# Binder mutations against enterobactin synthase component D

The target was enterobactin synthase component D from Rouxiella.

Target sequence: MMTPQKHATLDDFIVETEYGVIGDDADVRYLKVSFCTEAYREEDFARYAINKPDSLTRAVPKRKAEYLAGRYCCAALLRGFSVSSEVTTHQDRSPCWPQGMRGTISHGTVSDGYSQAMAIVTSRPQLCLGADIEVLNREVLREICETFTQPAEREYLQTLAIDLDFSLLLAFSAKESLFKALYPQVKTFFGFEYASVDSINTLNKTFVLRFNRDLNEVFTAGVKIKGSYAFDGKIIITIVVIDSLSPF

Starting minibinder: MDVDRLWRLIDRAEENGLSELLVKLLRAYARQYMAADNEFKENRRPDPESRERYRQARREFEELIREVIELLQRIEGVDPRFLGFEDFF

The two are predicted to dock like this:
């Protein structure tokens, strides 16, 4: 659960920031920014002291802006841990965190020209973190729901007194967060079919995912993973935090 | 399959204005396929379980690509040959 502590208005590219912690843990920190892709300039990498990787040289401004905003969040959070090393990118395009640090990055387009990016960073070596930002798109969700949900899962979601499109958006985002949390540790592929939404609590803004099959010796069929979400009617943020010393 | 080519095709789809949610779905499946492909290439004599995981991941990704091609044509009117998705097979 996101616990905001500071809000600020910044400048023309990074418009607003929200800093806080996840749950009550001062060592699991997040920074979320709203940024304006139309205000992005090539000079902004230097202005924020973020190295532009060669792979972005030919990317469109939107892609450069998203990378910059995400890495801005990372750099700001790492300074709070007295870490000046940058977050780079592995060959599989996942973030490469400085030694002793763990984290997750996400972004999403809110409206034309406006986006959000978020990073979560921790120095706690046992924590597995995943976060995801998605924007509600009812037509696309209906078209692709079978690619990320099981038939029985969809039947269950339909029984809830909850907007089905929201439930589908949550299912997609939660599973993305689960993958991001676990992949650095398990280093094995697993798809959307490995887990189903077990429950959604709209009062506490939490969800439970349940494994449908064995991922490894720890995450076996029937194991449940709790997560949290924030939803403003348009944008969902899902967060999964797993303590590898006490995964259930 | 060339993993760098796969990422370039997904990036090209995003640059052509495809829905962000659809691009994120493609990236999710590409990550799974890439991980399976790397595991398979590094294990010169993979056990039967590892071999089956790779085959399943590949089948699921290929199936997703076919579904995405159909969606691109129906919803967004994009010619899949322009994006080159059929070259994954």
């Amino acid at each position: 659960m996101m616990t905001p502590q500071k809000h600020a208005t910044l400048d023309d590219f990074i418009v607003e920031t929200e800093y806080g912690v996840i749950g009550d843990d001062a060592d699991v920190r997040y920074l979320k920014v709203s940024f304006c892709t139309e205000a992005y300039r090539e000079e902004d990498f230097a202005r924020y002291a973020i190295n532009k990787p060669d792979s972005l040289t030919r990317a469109v401004p939107k892609r450069k802006a998203e990378y910059l905003a995400g890495r801005y969040c990372c750099a700001a959070l790492l300074r709070g841990f007295s870490v000046s090393s940058e977050v780079t990118t592995h060959q599989d395009r996942s973030p490469c965190w400085p030694q002793g640090m763990r984290g997750t990055i996400s972004h999403g387009t809110v409206s034309d020209g406006y986006s959000q990016a978020m990073a979560i960073v921790t120095s706690r070596p046992q924590l597995c973190l995943g976060a995801d930002i998605e924007v509600l798109n009812r037509e696309v969700l209906r078209e692709i729901c079978e690619t990320f949900t099981q038939p029985a899962e969809r039947e269950y979601l339909q029984t809830l007194a909850i907007d089905l499109d929201f439930s589908l958006l949550l299912a997609f985002s939660a599973k993305e967060s689960l993958f991001k949390a676990l992949y650095p540790q398990v280093k094995t592929f697993f798809g959307f079919e490995y887990a189903s939404v077990d429950s959604i609590n709209t009062l506490n803004k939490t969800f439970v995912l349940r494994f449908n099959r064995d991922l490894n010796e720890v995450f076996t069929a029937g194991v449940k993973i709790k997560g949290s979400y924030a939803f403003d009617g348009k944008i969902i943020i899902t967060i999964v935090v797993i303590d590898s010393l006490s995964p259930f | 399959m060339d993993v760098d080519r796969l990422w370039r095709l997904i990036d090209r789809a995003e640059e052509n204005g495809l829905s962000e949610l659809l691009v994120k779905l493609l990236r999710a499946y590409a990550r799974q396929y890439m991980a399976a492909d790397n595991e398979f290439k590094e294990n010169r004599r993979p056990d039967p379980e590892s071999r089956e995981r790779y085959r399943q991941a590949r089948r699921e990704f290929e199936e997703l690509i076919r579904e995405v091609i159909e969606l691109l044509q129906r919803i967004e009117g994009v010619d899949p040959r322009f994006l080159g998705f059929e070259d994954f097979f």

All structures and binding effects described here were predicted by computation, and none was measured.

## The binder's second helix and an outlying loop

The first mutant changed V to G at position 78, a binder loop residue with no stable target contact. The model predicted impaired binding. The pose shifted: G78 formed a backbone hydrogen bond with target R58, while binder W7, D11 and E14 lost their contacts with target R93, R63 and K62. Glycine may have loosened the loop and favored a poorer placement. The starting design remained the baseline.

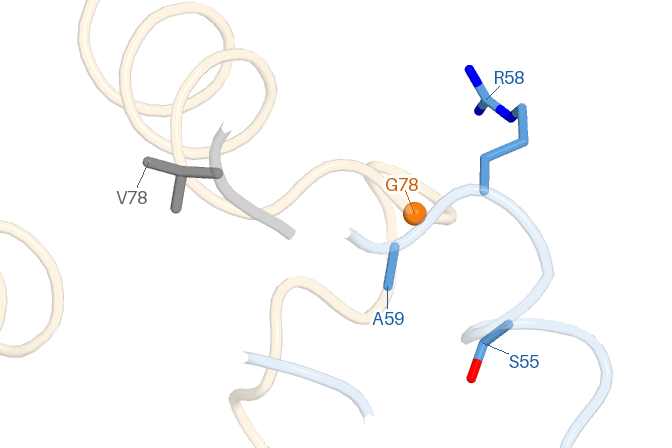
V to G at position 78 near target S55, R58 and A59, with the old binder laid onto the new pose, the old side chain gray, the new residue orange and the target blue. The close-ups each come from a single predicted structure, whose polar contacts are dashed; the text counts only contacts that most of the models share.

The next mutant changed L to E at position 25 and Y to E at position 29, both in helix 2. Binder L25 had packed against target I144, T147, F172 and F192, and Y29 had touched F192 and hydrogen bonded to the T147 backbone. Set against the baseline, its computed binding was inferior, and it was dropped. E25 hydrogen bonded to T147, but both positions lost F192. Placing carboxylates against a largely nonpolar surface was probably costly.

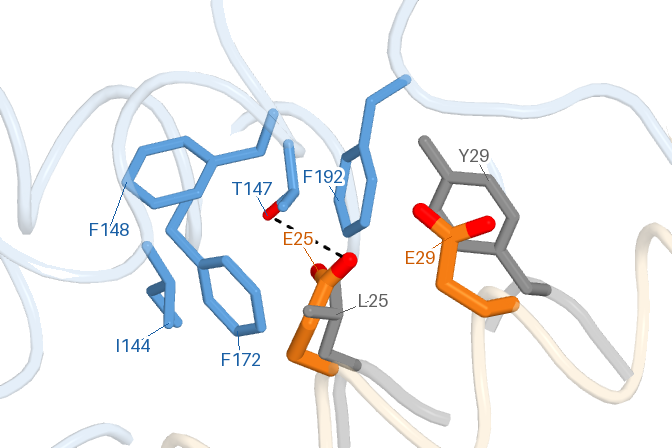
L to E at position 25 and Y to E at position 29, with target I144, T147, F172 and F192.

Farther along the helix came A to Q at position 35, where alanine had rested against target F189. Predicted binding improved, and this mutant became the baseline. Q35 kept that contact, reached target T188 and hydrogen bonded to the F189 backbone. The longer side chain apparently brought its amide within reach of the loop's main chain.

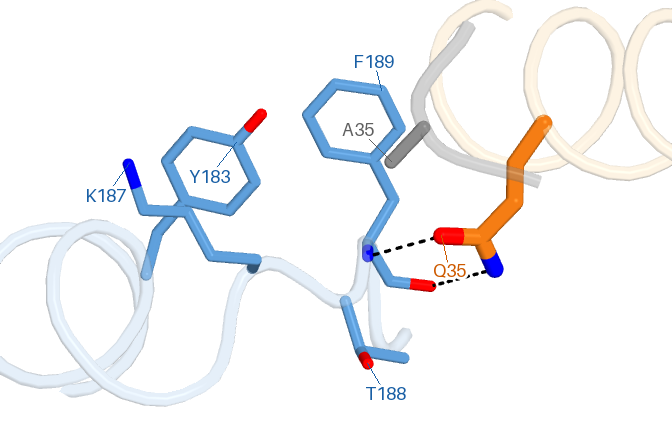
A to Q at position 35, with target T188 and F189.

Another mutant paired E to A at position 14 with A to L at position 28. Binder E14 had formed a salt bridge with target R63 while lying near the like-charged E66, and A28 had touched F192. The model indicated weaker binding, so neither was kept. L28 additionally reached target F179 and F189, and A14 made a backbone hydrogen bond to K62, but binder E14 and D11 both lost their salt bridges. Those losses may have outweighed the added packing.

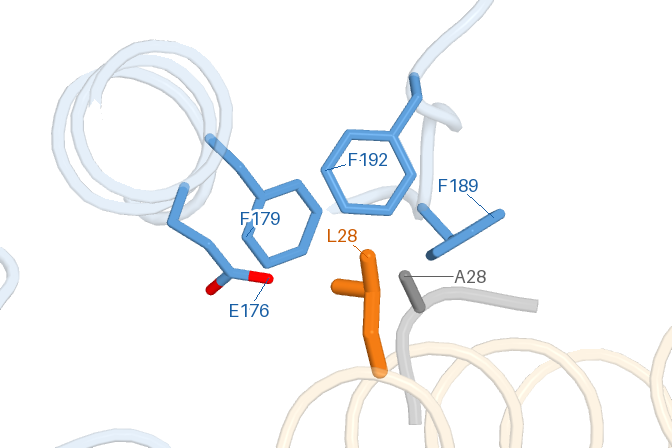
A to L at position 28, with target F179, F189 and F192.

## Around the target's strands

Binder position 20 was changed from E to Y. The glutamate had paired with target K62, packed against G108 and T109 and hydrogen bonded to T109, though it lay close to E66. Modelled binding fell below the baseline's, and the mutant was discarded. Y20 kept the packing and hydrogen bonded to target H107, but gave up the K62 and T109 bonds. A rigid ring seemed poorly suited to this polar spot.

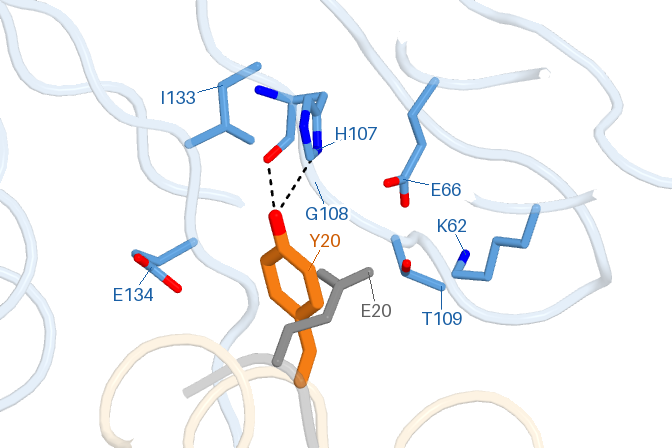
E to Y at position 20, with target K62, H107, G108 and T109.

The same glutamate was then replaced in a mutant carrying E to Q at position 20 and D to R at position 37, where the aspartate had no lasting target contact. Binding was predicted to improve, and both mutations entered the baseline. Q20 hydrogen bonded to the backbones of target H107 and I133, while R37 made no contact. A flexible, neutral amide plausibly suited these strands and avoided repulsion from target E66, although its effect was not separated from that of R37.

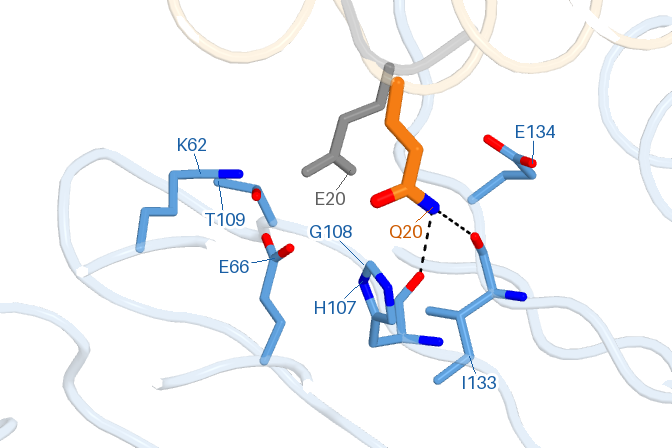
E to Q at position 20, with target E66, H107 and I133.

The following mutant combined L to Y at position 21, K to Q at position 24 and L to I at position 71. Binder L21 had packed against target L141, I144 and F172, K24 had formed salt bridges with D132 and E134, and L71 had touched V140 and E143. The model predicted greatly impaired binding, and the baseline stood. Y21 spread across more surface and hydrogen bonded to the target backbone at V135 and N137, while I71 lost V140. Q24 kept a hydrogen bond to E134 but could form no salt bridges. Removing a positive charge from this acidic patch was a likely contributor.

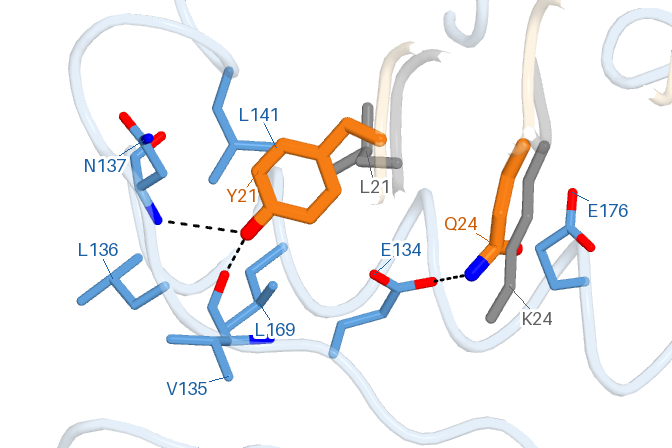
L to Y at position 21 and K to Q at position 24, with target E134, V135, N137 and L141.

In helix 3, R to E at position 51 altered a binder residue that did not engage the target. Computed binding was indistinguishable from the baseline's, and the mutation was not adopted. E51 also made no contact, so the charge reversal was presumably too remote to matter.

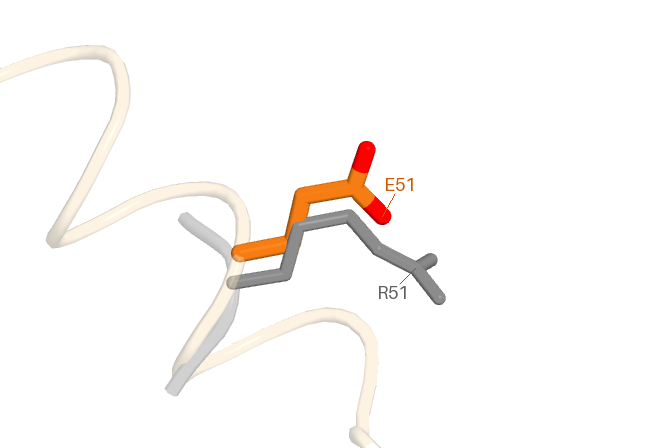
R to E at position 51, with no target residue close enough to draw.

In helix 1, E to D at position 14 shortened the binder side chain that had paired with target R63. Predicted binding stayed about the same, and E14 was retained. D14 paired with target K62 instead and remained near E66. Adjacent basic residues apparently offered a partner to an acid of either length.

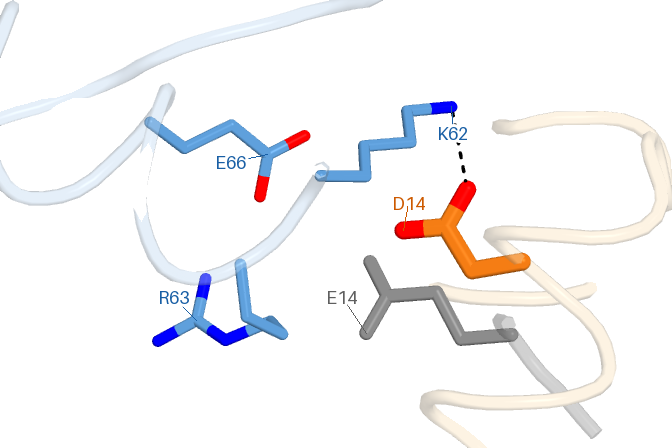
E to D at position 14, with target K62, R63 and E66.

Next came Q to Y at position 20, replacing the amide that had bonded to the backbones of target H107 and I133. The model indicated much weaker binding, and Q20 stayed. Y20 kept the H107 bond and packed against G108 and T109, but both it and binder K24 lost their bonds to I133. Tyrosine had now trailed both glutamate and glutamine, suggesting that shape and hydrogen bonding mattered beyond removal of the charge.

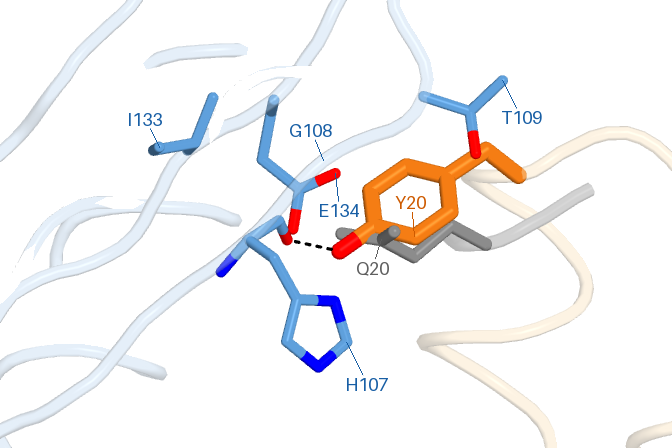
Q to Y at position 20, with target H107, G108, T109 and I133.

## The central surface and its margins

One mutant carried E to L at position 15, K to Y at position 24 and L to V at position 25. Binder E15 had touched target V60, K24 had paired with D132 and E134, and L25 had packed against I144, T147, F172 and F192. Its modelled binding was far inferior to the baseline's, and it was set aside. L15 still touched V60, but Y24 packed without salt bridges and V25 reached only T147. Lost charge pairing and an underfilled hydrophobic patch could each have contributed.

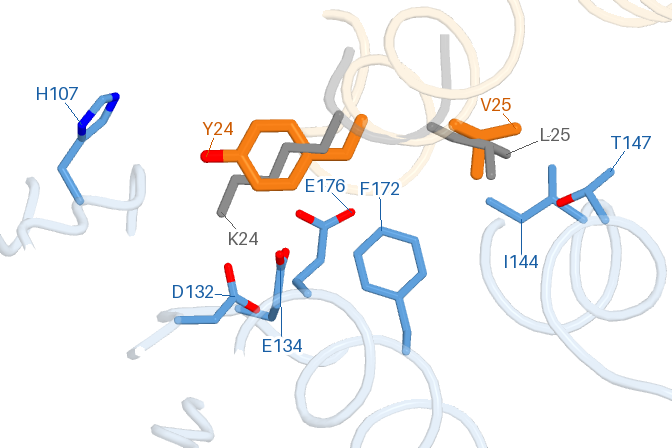
K to Y at position 24 and L to V at position 25, with target D132, E134, T147 and F172.

A single mutation, G to R at position 84, fell in a binder loop with no persistent target contact. Predicted binding improved, making this the new baseline. R84 made no steady contact either, so the contacts did not explain the gain.

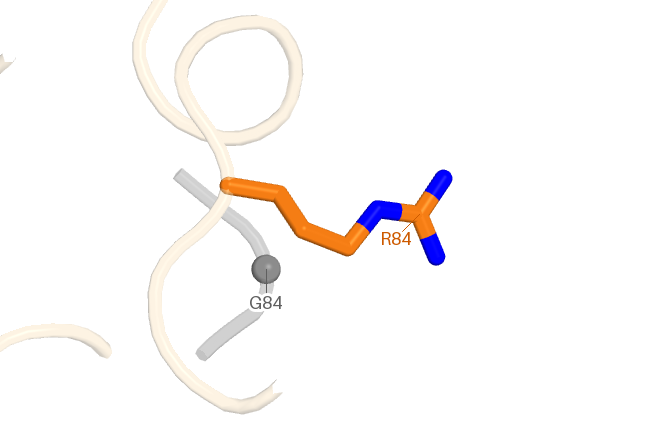
G to R at position 84, with no target residue close enough to draw.

The next pair was Q to M at position 20 and L to M at position 25. Binder Q20 had bonded to the target's strand backbones, and L25 had occupied the patch around F172. The model predicted poorer binding, and neither was carried forward. M20 only grazed target H107 and E134, while M25 exchanged I144 for F148. Methionine's inability to replace the amide's hydrogen bonds offered one explanation, though the altered packing may also have mattered.

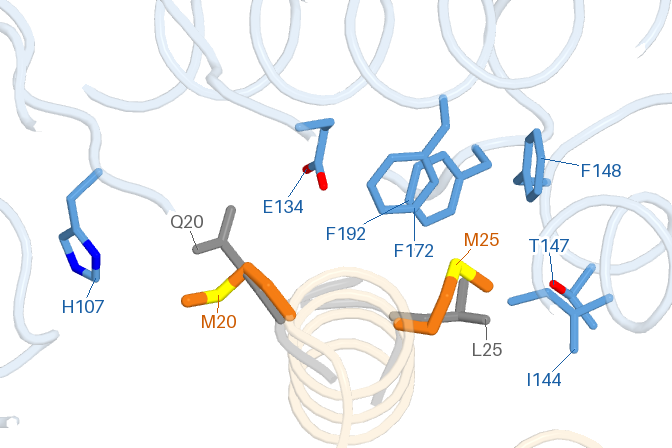
Q to M at position 20 and L to M at position 25, with target H107, E134, I144 and F148.

Another pair was E to A at position 15 and S to I at position 50. In this baseline, binder E15 touched target V60 and paired with R63, while S50 had no target contact. Computed binding matched that of the baseline, which was retained. Neither new residue engaged the target. E15 seemed dispensable, perhaps because binder D11 and E14 also paired with R63.

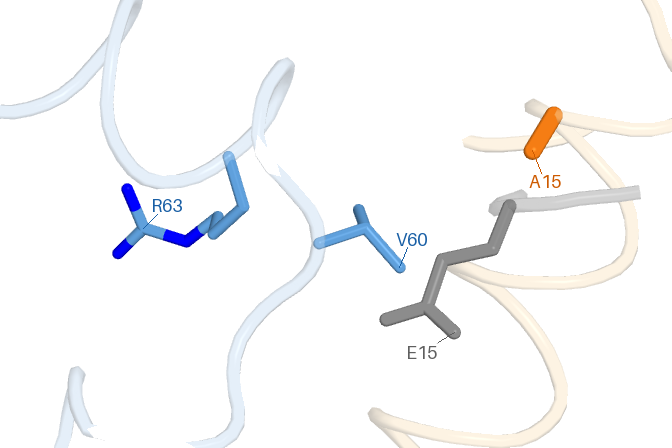
E to A at position 15, with target V60 and R63.

A related mutant combined D to T at position 11, E to A at position 15 and A to L at position 28. Binder D11 had formed salt bridges with target R63 and R93, E15 had contacted V60 and R63, and A28 had touched F192. Binding was predicted to deteriorate sharply, and the baseline held. T11 lost contact, A15 scarcely reached V60, L28 gained no partners, and binder E14 also let go of R63. Since A15 had been tolerated before, suspicion fell on the wider loss of salt bridges or on crowding by L28.

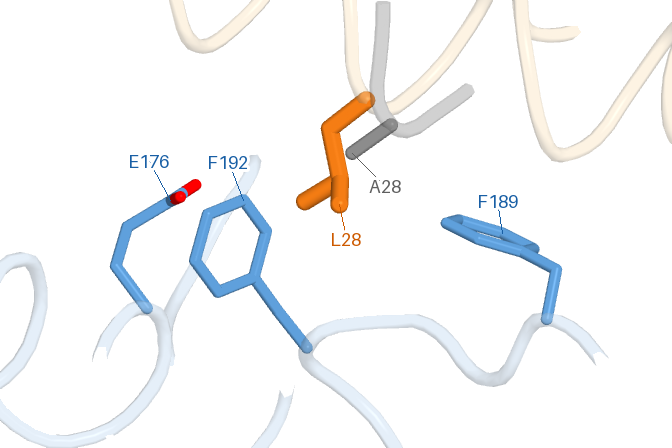
A to L at position 28, with target E176, F189 and F192.

The following mutant changed S to N at position 19, E to M at position 67 and E to T at position 76. Binder E67 had only brushed target T147, and the other two had no steady contact. The model indicated stronger binding, and all three joined the baseline. M67 packed against target I144 and T147, N19 lightly touched N137 and V140, and T76 stayed clear. Replacing a charge with a nonpolar chain beside the hydrophobic patch was a plausible cause, but no mutant isolated it.

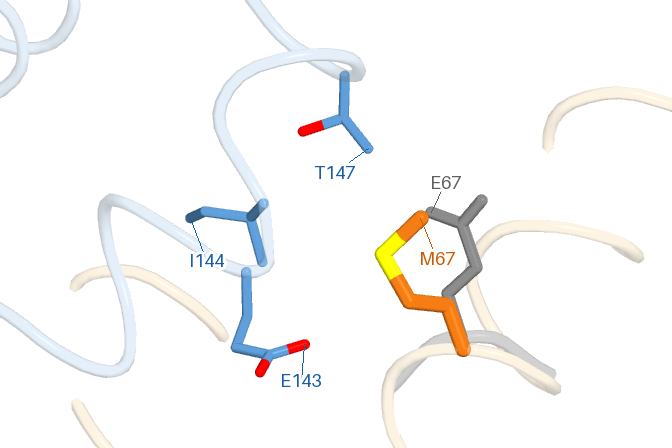
E to M at position 67, with target E143, I144 and T147.

Then came D to P at position 11, Y to Q at position 29 and L to K at position 71. Binder D11 had paired with target R63 and R93, Y29 had packed against T147 and bonded to its backbone, and L71 had touched E143. Modelled binding was far below the baseline's, and the mutant was dropped. K71 gained a salt bridge with E143, but P11 lost contact and Q29 barely reached T147. Proline may also have distorted helix 1, as binder W7 lost R93 and E15 lost its salt bridge.

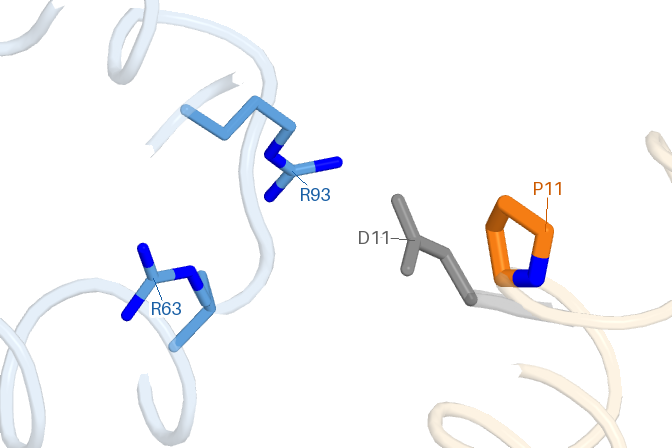
D to P at position 11, with target R63 and R93.

Helix 2 also received L to F at position 25 and Q to T at position 32. Binder L25 had packed against target I144, T147, F172 and F192, while Q32 had lain against F190 and G191 and bonded to the F190 backbone. Predicted binding deteriorated greatly, and neither was kept. F25 traded T147 for F148, T32 touched F189 and F190 without the hydrogen bond, and binder Q20 lost its bonds to I133 and E134. The ring may have displaced the helix, and threonine was probably too short to replace glutamine.

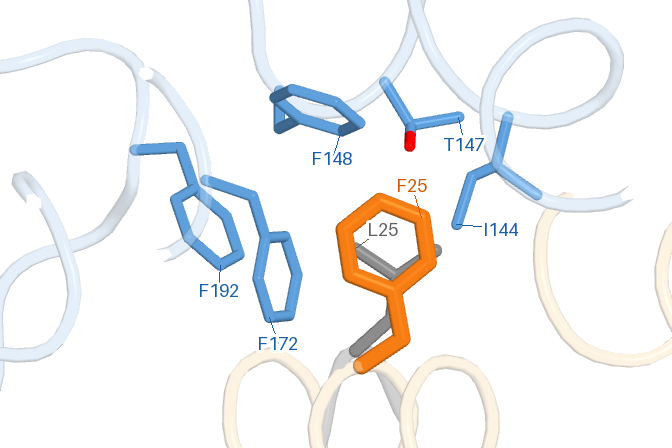
L to F at position 25, with target I144, T147, F148, F172 and F192.

## The resulting interface

The best design carried N19, Q20, Q35, R37, M67, T76 and R84. It was predicted to bind far better than the starting design, with a confidently modelled interface.

Final sequence: MDVDRLWRLIDRAEENGLNQLLVKLLRAYARQYMQARNEFKENRRPDPESRERYRQARREFEELIRMVIELLQRITGVDPRFLRFEDFF

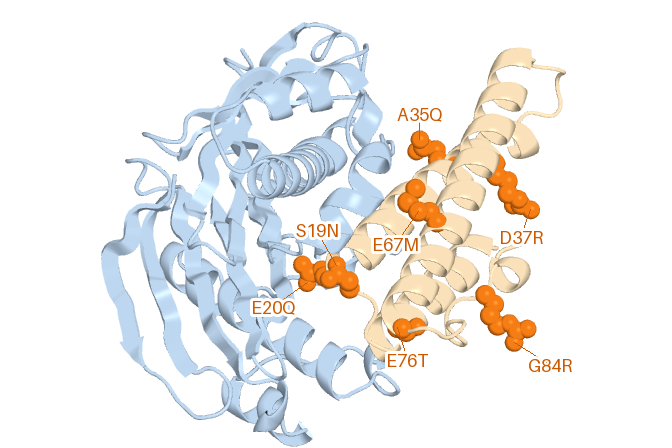
The final complex, with the target pale blue, the binder pale orange and the side chains that differ from the start as orange spheres.

The predictions favored aliphatic side chains at binder positions 21, 22, 25 and 67, covering target V140, L141, I144, T147, F172 and F192. Every mutant that replaced L25 fared worse, as did those replacing L21, A28 or Y29, though always alongside other mutations.

Around that patch, the models favored specific polar partners: K24 for target D132 and E134, Q20 for the strand backbones, and Q32 and Q35 for the backbone of the loop at F189 and F190. Acidic residues on binder helix 1 suited target R63 and R93, with D11 appearing most important, position 14 accepting either acid and position 15 tolerating alanine. Binder R84 was also favored, for no evident structural reason.

The predictions argued against tyrosine at position 20 and glycine at position 78. Less directly, they disfavored acids on the hydrophobic patch, removal of K24 or D11, and bulkier residues that added packing while nearby salt bridges or hydrogen bonds were lost.